# Side-chain substitutions in a minibinder for a Roadblock/LAMTOR2 domain protein

The target is a Roadblock/LAMTOR2 domain-containing protein from a Myxococcales bacterium, possibly one domain of it: MNPNALQPLLDALQQQAGAQTVLLLERSGQRLGASGDVLRMDLTTVGAAATGIRAGAAALARCFGQQGTQELSGQCGDQSFFLMEVDANALLLVVFDHRSNLGLVGHKARRIAPDLAQYLSPSAGGAAALSPDDYENLWG

The starting design is a 66-residue minibinder: SDESEELEEEIRRKERQLRRHLRIAKEAIRKLKEKGNDDGVRLIEALDRFFIAEILEEIREIARRQ

This is the structural model for those sequences.
Amino acid sequence: MNPNALQPLLDALQQQAGAQTVLLLERSGQRLGASGDVLRMDLTTVGAAATGIRAGAAALARCFGQQGTQELSGQCGDQSFFLMEVDANALLLVVFDHRSNLGLVGHKARRIAPDLAQYLSPSAGGAAALSPDDYENLWG
Amino acid sequence: SDESEELEEEIRRKERQLRRHLRIAKEAIRKLKEKGNDDGVRLIEALDRFFIAEILEEIREIARRQ
Repeated sequence: MNPNALQPLLDALQQQAGAQTVLLLERSGQRLGASGDVLRMDLTTVGAAATGIRAGAAALARCFGQQGTQELSGQCGDQSFFLMEVDANALLLVVFDHRSNLGLVGHKARRIAPDLAQYLSPSAGGAAALSPDDYENLWG
Repeated sequence: SDESEELEEEIRRKERQLRRHLRIAKEAIRKLKEKGNDDGVRLIEALDRFFIAEILEEIREIARRQ
């Protein structure tokens, strides 16, 4: 993964979706990249919660006879979130408020997700892809 | 064989993801305890179980393919 190439994709999503925050997470909850307002977020708790909520939603989907979920959204007071799988190893979280809406956020996220998945692909970006240990160094 | 090595690497990737998640969840819990947020601690602990169960089942599924 090349961090400089990833940031323009996240910035474009944040601007085009009118989002408060865009957060790309490795499946474990480790931050891969972000755009928008992250300084007031507890990214450690957000990462743990987002990956856990996705796994829980997948478990719920299995109760319906489904294989899992690709997208999940919720309204939390005056904020909302949209969470989707980019691939088997990465999640995209978009936080937004009344200045945007779920339809727009979902549309823009789905539009950019293939580009994110291609950037994160081990075979396409083998030398550029960061290992889990490399991600730990980014966050300390 | 290449197929067996590929499956073993997939298992190792999931094991690394599990270890990293456990570390992240532990850090989150520590921070929540420092703030006195007991409800947040319980939430992360509950969510952690869903992630663990899912990734362990995936590892079990890969092992059955061999």

The site combines a helical face of the target, running from T44 to R62 and rich in alanine, glycine and threonine, with the strand residue E26 and the loop residues R27 to Q30, D42 and N89. The binder lays two helices across it. All structures and outcomes here are computed predictions, not measurements. Each mutant is compared with the parent sequence, meaning the best design so far, and every substitution is in the binder.

1. Q17E+E54R alters both helices. In the parent sequence, Q17 hydrogen-bonds to target E26 and N89, while E54 forms salt bridges with target R27 and R54. The mutant is predicted to bind far worse and is discarded. It has no reliable modelled position on the target. Each substitution would bring like charges together, glutamate beside E26 and arginine beside two arginines, so either or both could be responsible.

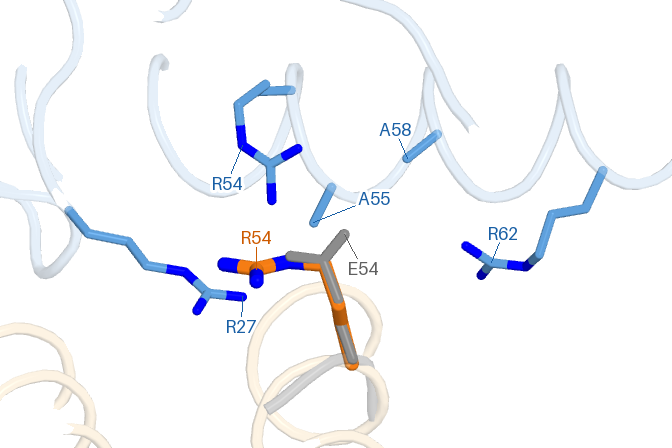
E54R is laid onto the parent's pose near target R27, R54, A55, A58 and R62, with the old side chain gray, the new one orange and target residues blue. Only one of the repeated predictions is pictured each time, with dashes for its possible hydrogen bonds; a bond that most other predictions lack is treated as absent in the text.

2. R16Q replaces a first-helix arginine that rests against target P132. Predicted affinity is essentially unchanged, and the parent sequence stays. Glutamine makes no lasting contact, and binder R20 stops packing against target S28 and Q30. The contact with P132, near the target's C-terminus, appears to contribute little.

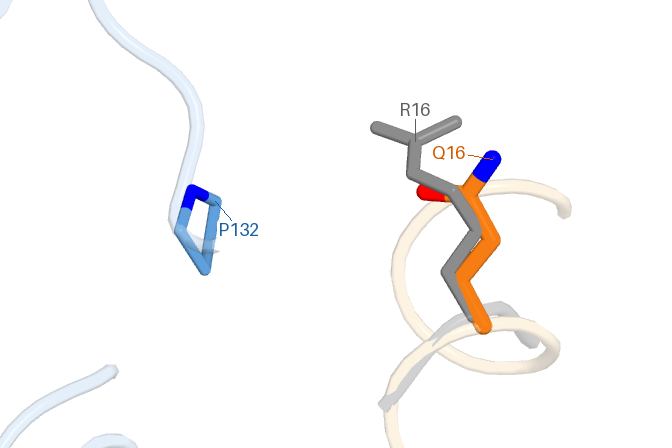
R16Q is shown beside target P132.

3. K14L+R23E changes two positive residues in the first helix. K14 lies near the like charge of target R27, and R23 forms a salt bridge with target E136. The mutant performs about as well as the parent sequence in silico and is not kept. L14 only grazes R27 and E23 has no regular partner, while binder R13 gains a hydrogen bond to target N89. The charge effects may be small, or they may cancel.

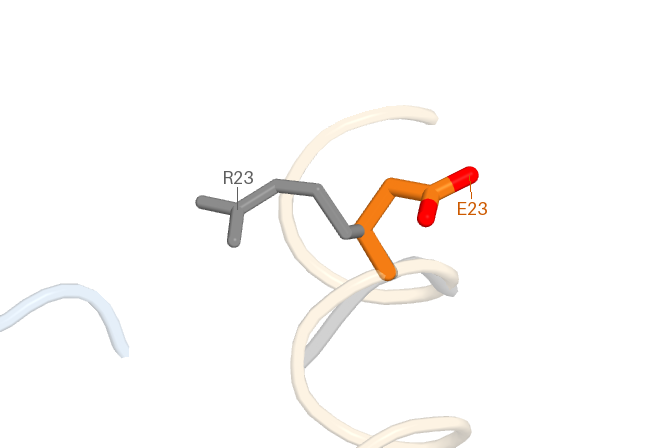
R23E is shown with the old binder laid onto the new pose, and no target residue is near enough to be drawn.

4. R16M puts a flexible, nonpolar side chain in place of the arginine that touches target P132. Predicted binding holds steady, so the parent sequence is retained. Methionine, like glutamine, makes no persistent contact, which again suggests that this position is peripheral.

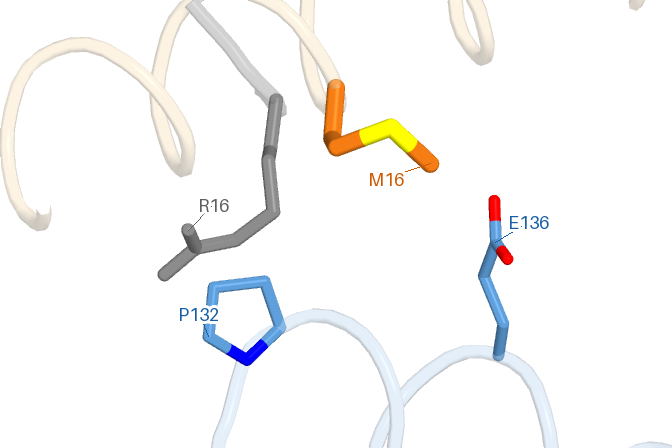
R16M is shown with target P132 and E136.

5. Q17R replaces the glutamine that hydrogen-bonds to target E26 and N89 and lies against R27. The substitution is predicted to weaken binding and is dropped. Arginine forms a salt bridge with E26, keeps a hydrogen bond to N89 and also touches target S28, but it brings a positive charge close to R27. With opposite charges adjacent on the target, a neutral amide probably fits best, and an added salt bridge need not be a net gain.

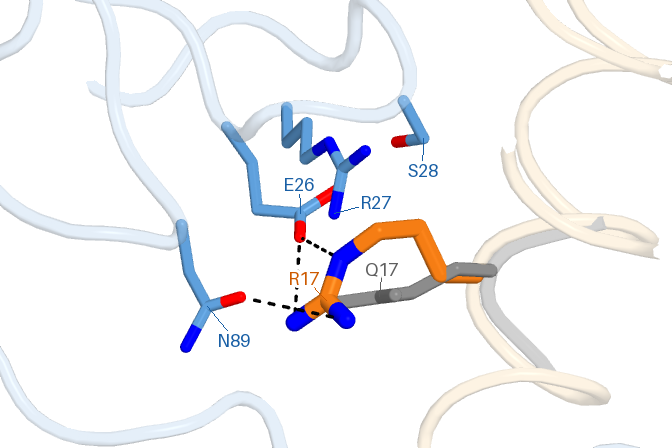
Q17R is shown among target E26, R27, S28 and N89, with the old binder laid onto the new pose.

6. A25P changes an alanine within the first helix that only brushes target A48. Predicted affinity decreases sharply, and the parent sequence stands. The mutant cannot be placed on the target with confidence. Proline lacks the backbone NH needed for helical hydrogen bonding, so it probably distorts the helix that carries much of the interface.

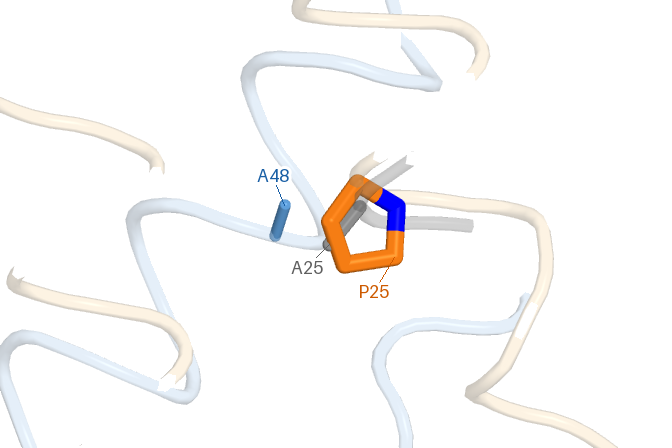
A25P is laid onto the parent's pose next to target A48.

7. A25H places a larger, polar ring at the same position, at the edge of contact with target A48. The mutant is predicted to bind about as well as the parent sequence and is set aside. Histidine does not engage the target consistently. Elsewhere, binder L32 gains contact with target T45, and binder H21 loses its hydrogen bond to target T51. This tolerance of bulk supports the view that proline's cost lies in the backbone.

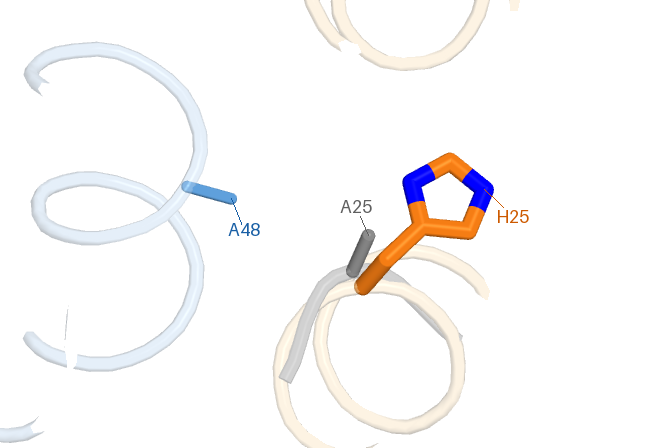
A25H is shown next to target A48.

8. L47W+E54Q alters the second helix, where L47 packs against target A49, G52 and I53, and E54 pairs with target R27 and R54. This mutant underperforms in silico and is not carried forward. Tryptophan still touches G52 and I53 but loses A49, and glutamine offers hydrogen bonds in place of the salt bridges. A large ring may sit poorly against the target helix, and a neutral amide should attract arginine less, but the two effects cannot be separated here.

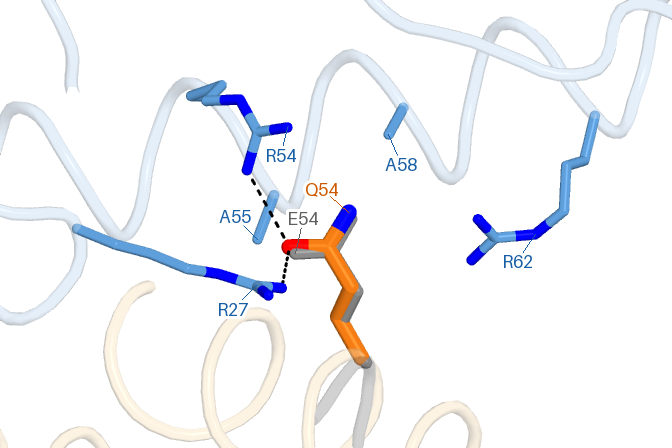
E54Q is shown with target R27, R54, A55, A58 and R62.

9. R13E+R23K reverses the charge of R13, which lightly touches target N89, and shortens R23, the partner of target E136. There is no appreciable change in predicted affinity, and the parent sequence remains. Neither new residue keeps a stable contact. The salt bridge to E136 has now been lost in two mutants without evident cost, so it is probably dispensable.

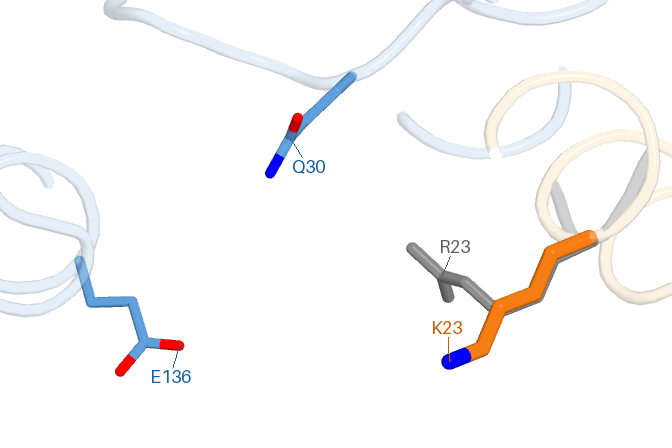
R23K is shown with target Q30 and E136.

10. R16L+L47G replaces the arginine against target P132 and the leucine against target A49, G52 and I53. The mutant is predicted to bind better and becomes the parent sequence. L16 has no regular contact, and G47 only skims G52. Elsewhere, binder H21 trades its hydrogen bond to target T51 for packing, binder L32 meets target T45, and binder K31 packs against target D42 but loses a hydrogen bond to T44. Removing the leucine may let the helices settle more comfortably. The neutral results at position 16 point toward L47G, but neither substitution is tested alone, and leucine could help by stabilizing the first helix.

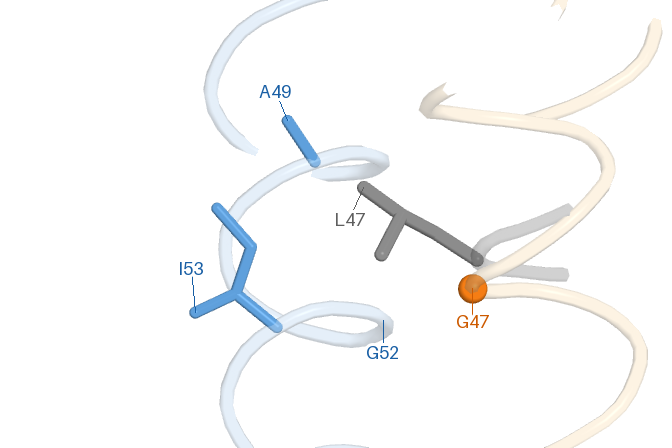
L47G is shown opposite target A49, G52 and I53.

11. H21S+I24F changes neighbors on one face of the first helix. H21 hydrogen-bonds to the backbone of target S28 and packs against S28 and T51, while I24 covers target G29, Q30 and A48. Together the substitutions are predicted to weaken binding greatly, and both are rejected. Serine still touches S28 but loses the hydrogen bond and T51, and phenylalanine keeps G29 and Q30 but loses A48. The original pair probably helps by spanning the target's loop and helix, although the loss cannot be assigned to either residue.

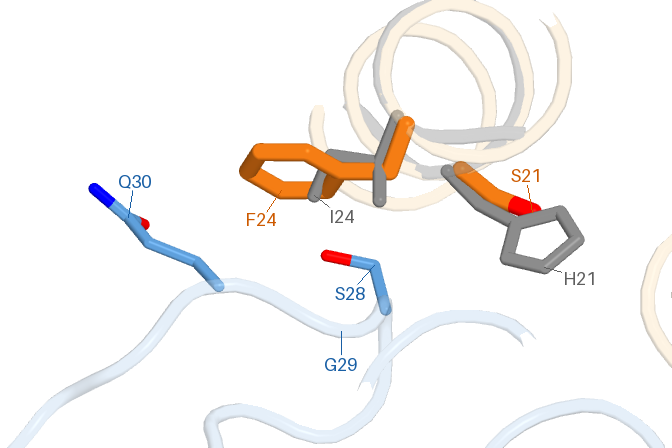
I24F and H21S are shown with target S28, G29 and Q30, the old binder being laid onto the new pose.

12. A28Q+F51E makes two nonpolar residues polar. Binder A28 sits against target T44 and T45, and binder F51 against target R27 and T51. Predicted affinity decreases steeply, leaving the parent sequence in place. No dependable binding arrangement emerges. Glutamine may be too large for the space that alanine fills, and glutamate, though complementary in charge to R27, gives up a broad aromatic packing surface.

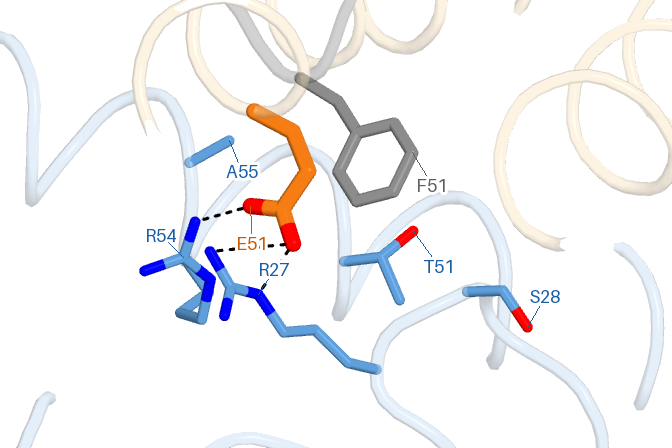
F51E is shown with target R27, S28, T51, R54 and A55.

13. A28Q+E54F combines the same replacement opposite target T44 and T45 with removal of the glutamate that bridges target R27 and R54. The mutant underperforms by a wide margin in silico and is discarded. Its position on the target is again uncertain. Sharing A28Q with the previous mutant makes crowding there a plausible cause, but the loss of negative charge at binder position 54 could also explain the result.

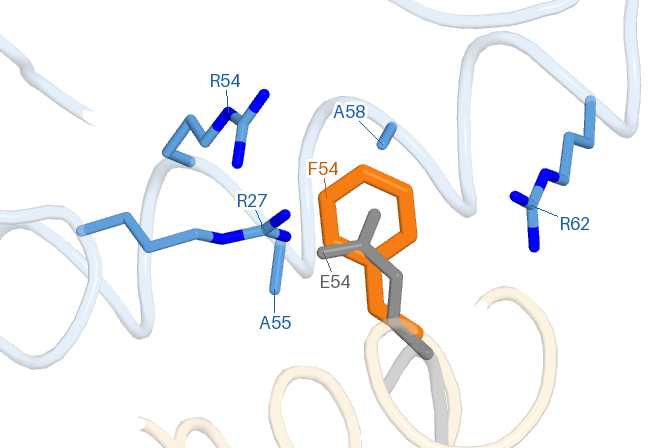
E54F is shown with target R27, R54, A55, A58 and R62.

14. E27Q neutralizes a first-helix glutamate that lies against target T44. The mutant is predicted to bind much like the parent sequence, which is kept. Glutamine makes only a glancing contact with T44, and binder K31 no longer packs against target D42. A negative charge seems unnecessary beside this uncharged threonine.

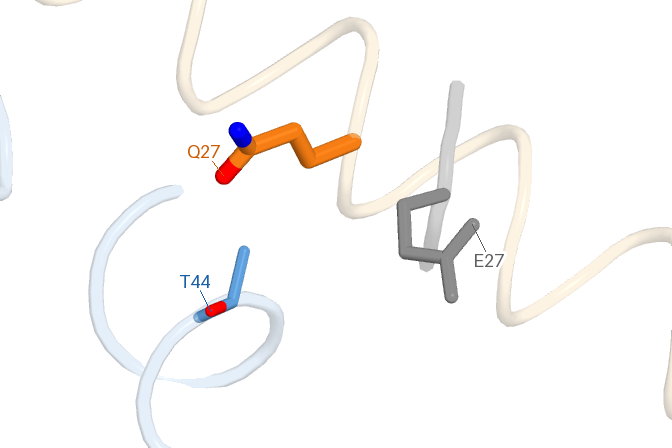
E27Q is shown beside target T44.

15. R13L+K35N replaces R13, in marginal contact with target N89, and K35, which has no regular target partner. Predicted affinity stays level, and neither substitution is adopted. Leucine touches N89 just as lightly, and asparagine remains free of the target. Both positions appear to lie outside the main interface.

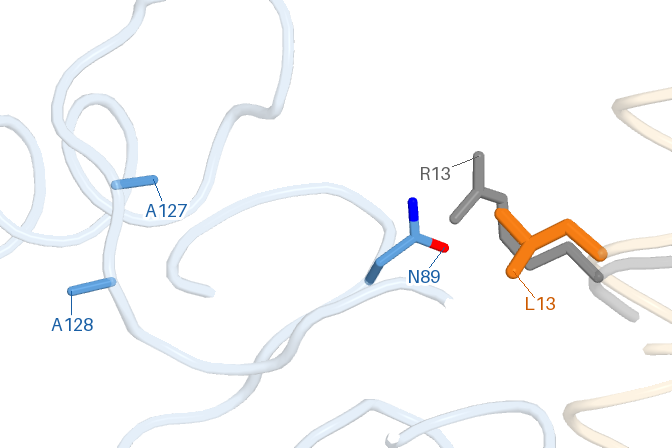
R13L is shown with target N89, A127 and A128.

16. F50A trims a second-helix phenylalanine that packs against target A55, G56 and A59. The substitution is predicted to strengthen binding and is carried forward. Alanine touches only A55, but binder F51 and E54 now also pack against that residue, and binder H21 reaches target A48. Binder K31 loses its packing on target D42 while keeping the salt bridge. The ring may have held the binder away from a stretch of target helix whose small residues favor close approach.

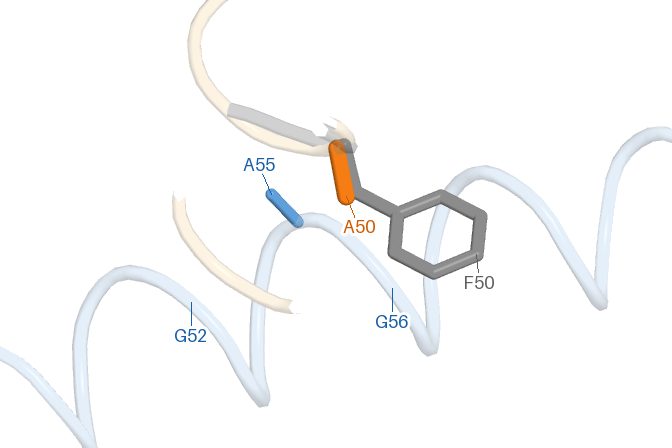
F50A is shown with target G52, A55 and G56, the old binder being laid onto the new pose.

The best design carries R16L+L47G+F50A. It has a confidently modelled interface and is predicted to bind far better than the starting design: SDESEELEEEIRRKELQLRRHLRIAKEAIRKLKEKGNDDGVRLIEAGDRAFIAEILEEIREIARRQ

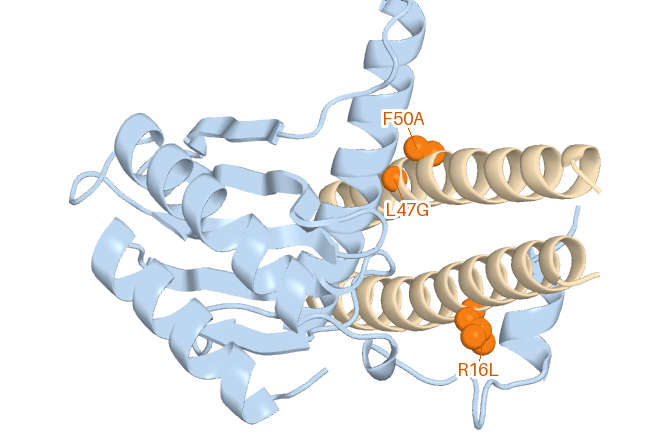
The whole final complex is shown with the target pale blue, the binder pale orange and the side chains that differ from the start as orange spheres.

Against this target, the predictions favor small side chains opposite the helical stretch from A49 to A59. Alanine is preferred to phenylalanine at binder position 50, and glycine probably suits position 47. Around them, binder A28 and L32 meet target T44 and T45, binder I44 meets target A48 and A49, and binder F51 covers target R27, T51 and A55. Binder H21 and I24 link the target's S28 to Q30 loop with its helix. The support for keeping H21, I24, A28 and F51 comes from paired substitutions only.

At the polar edge, the predictions favor neutral glutamine at binder position 17, between target E26, R27 and N89. Every mutant that removes binder E54 has lower predicted affinity, though each has a second substitution, so an acid facing target R27 and R54 is the safer choice. Binder R20, K31 and E58 pair with target E26, D42 and R27, respectively, but are untested. Binder positions 13, 14, 16, 23, 27 and 35 appear tolerant. The features to avoid are proline within the first helix, a charge at binder position 17 and, most likely, bulk where the binder lies close against the target helix.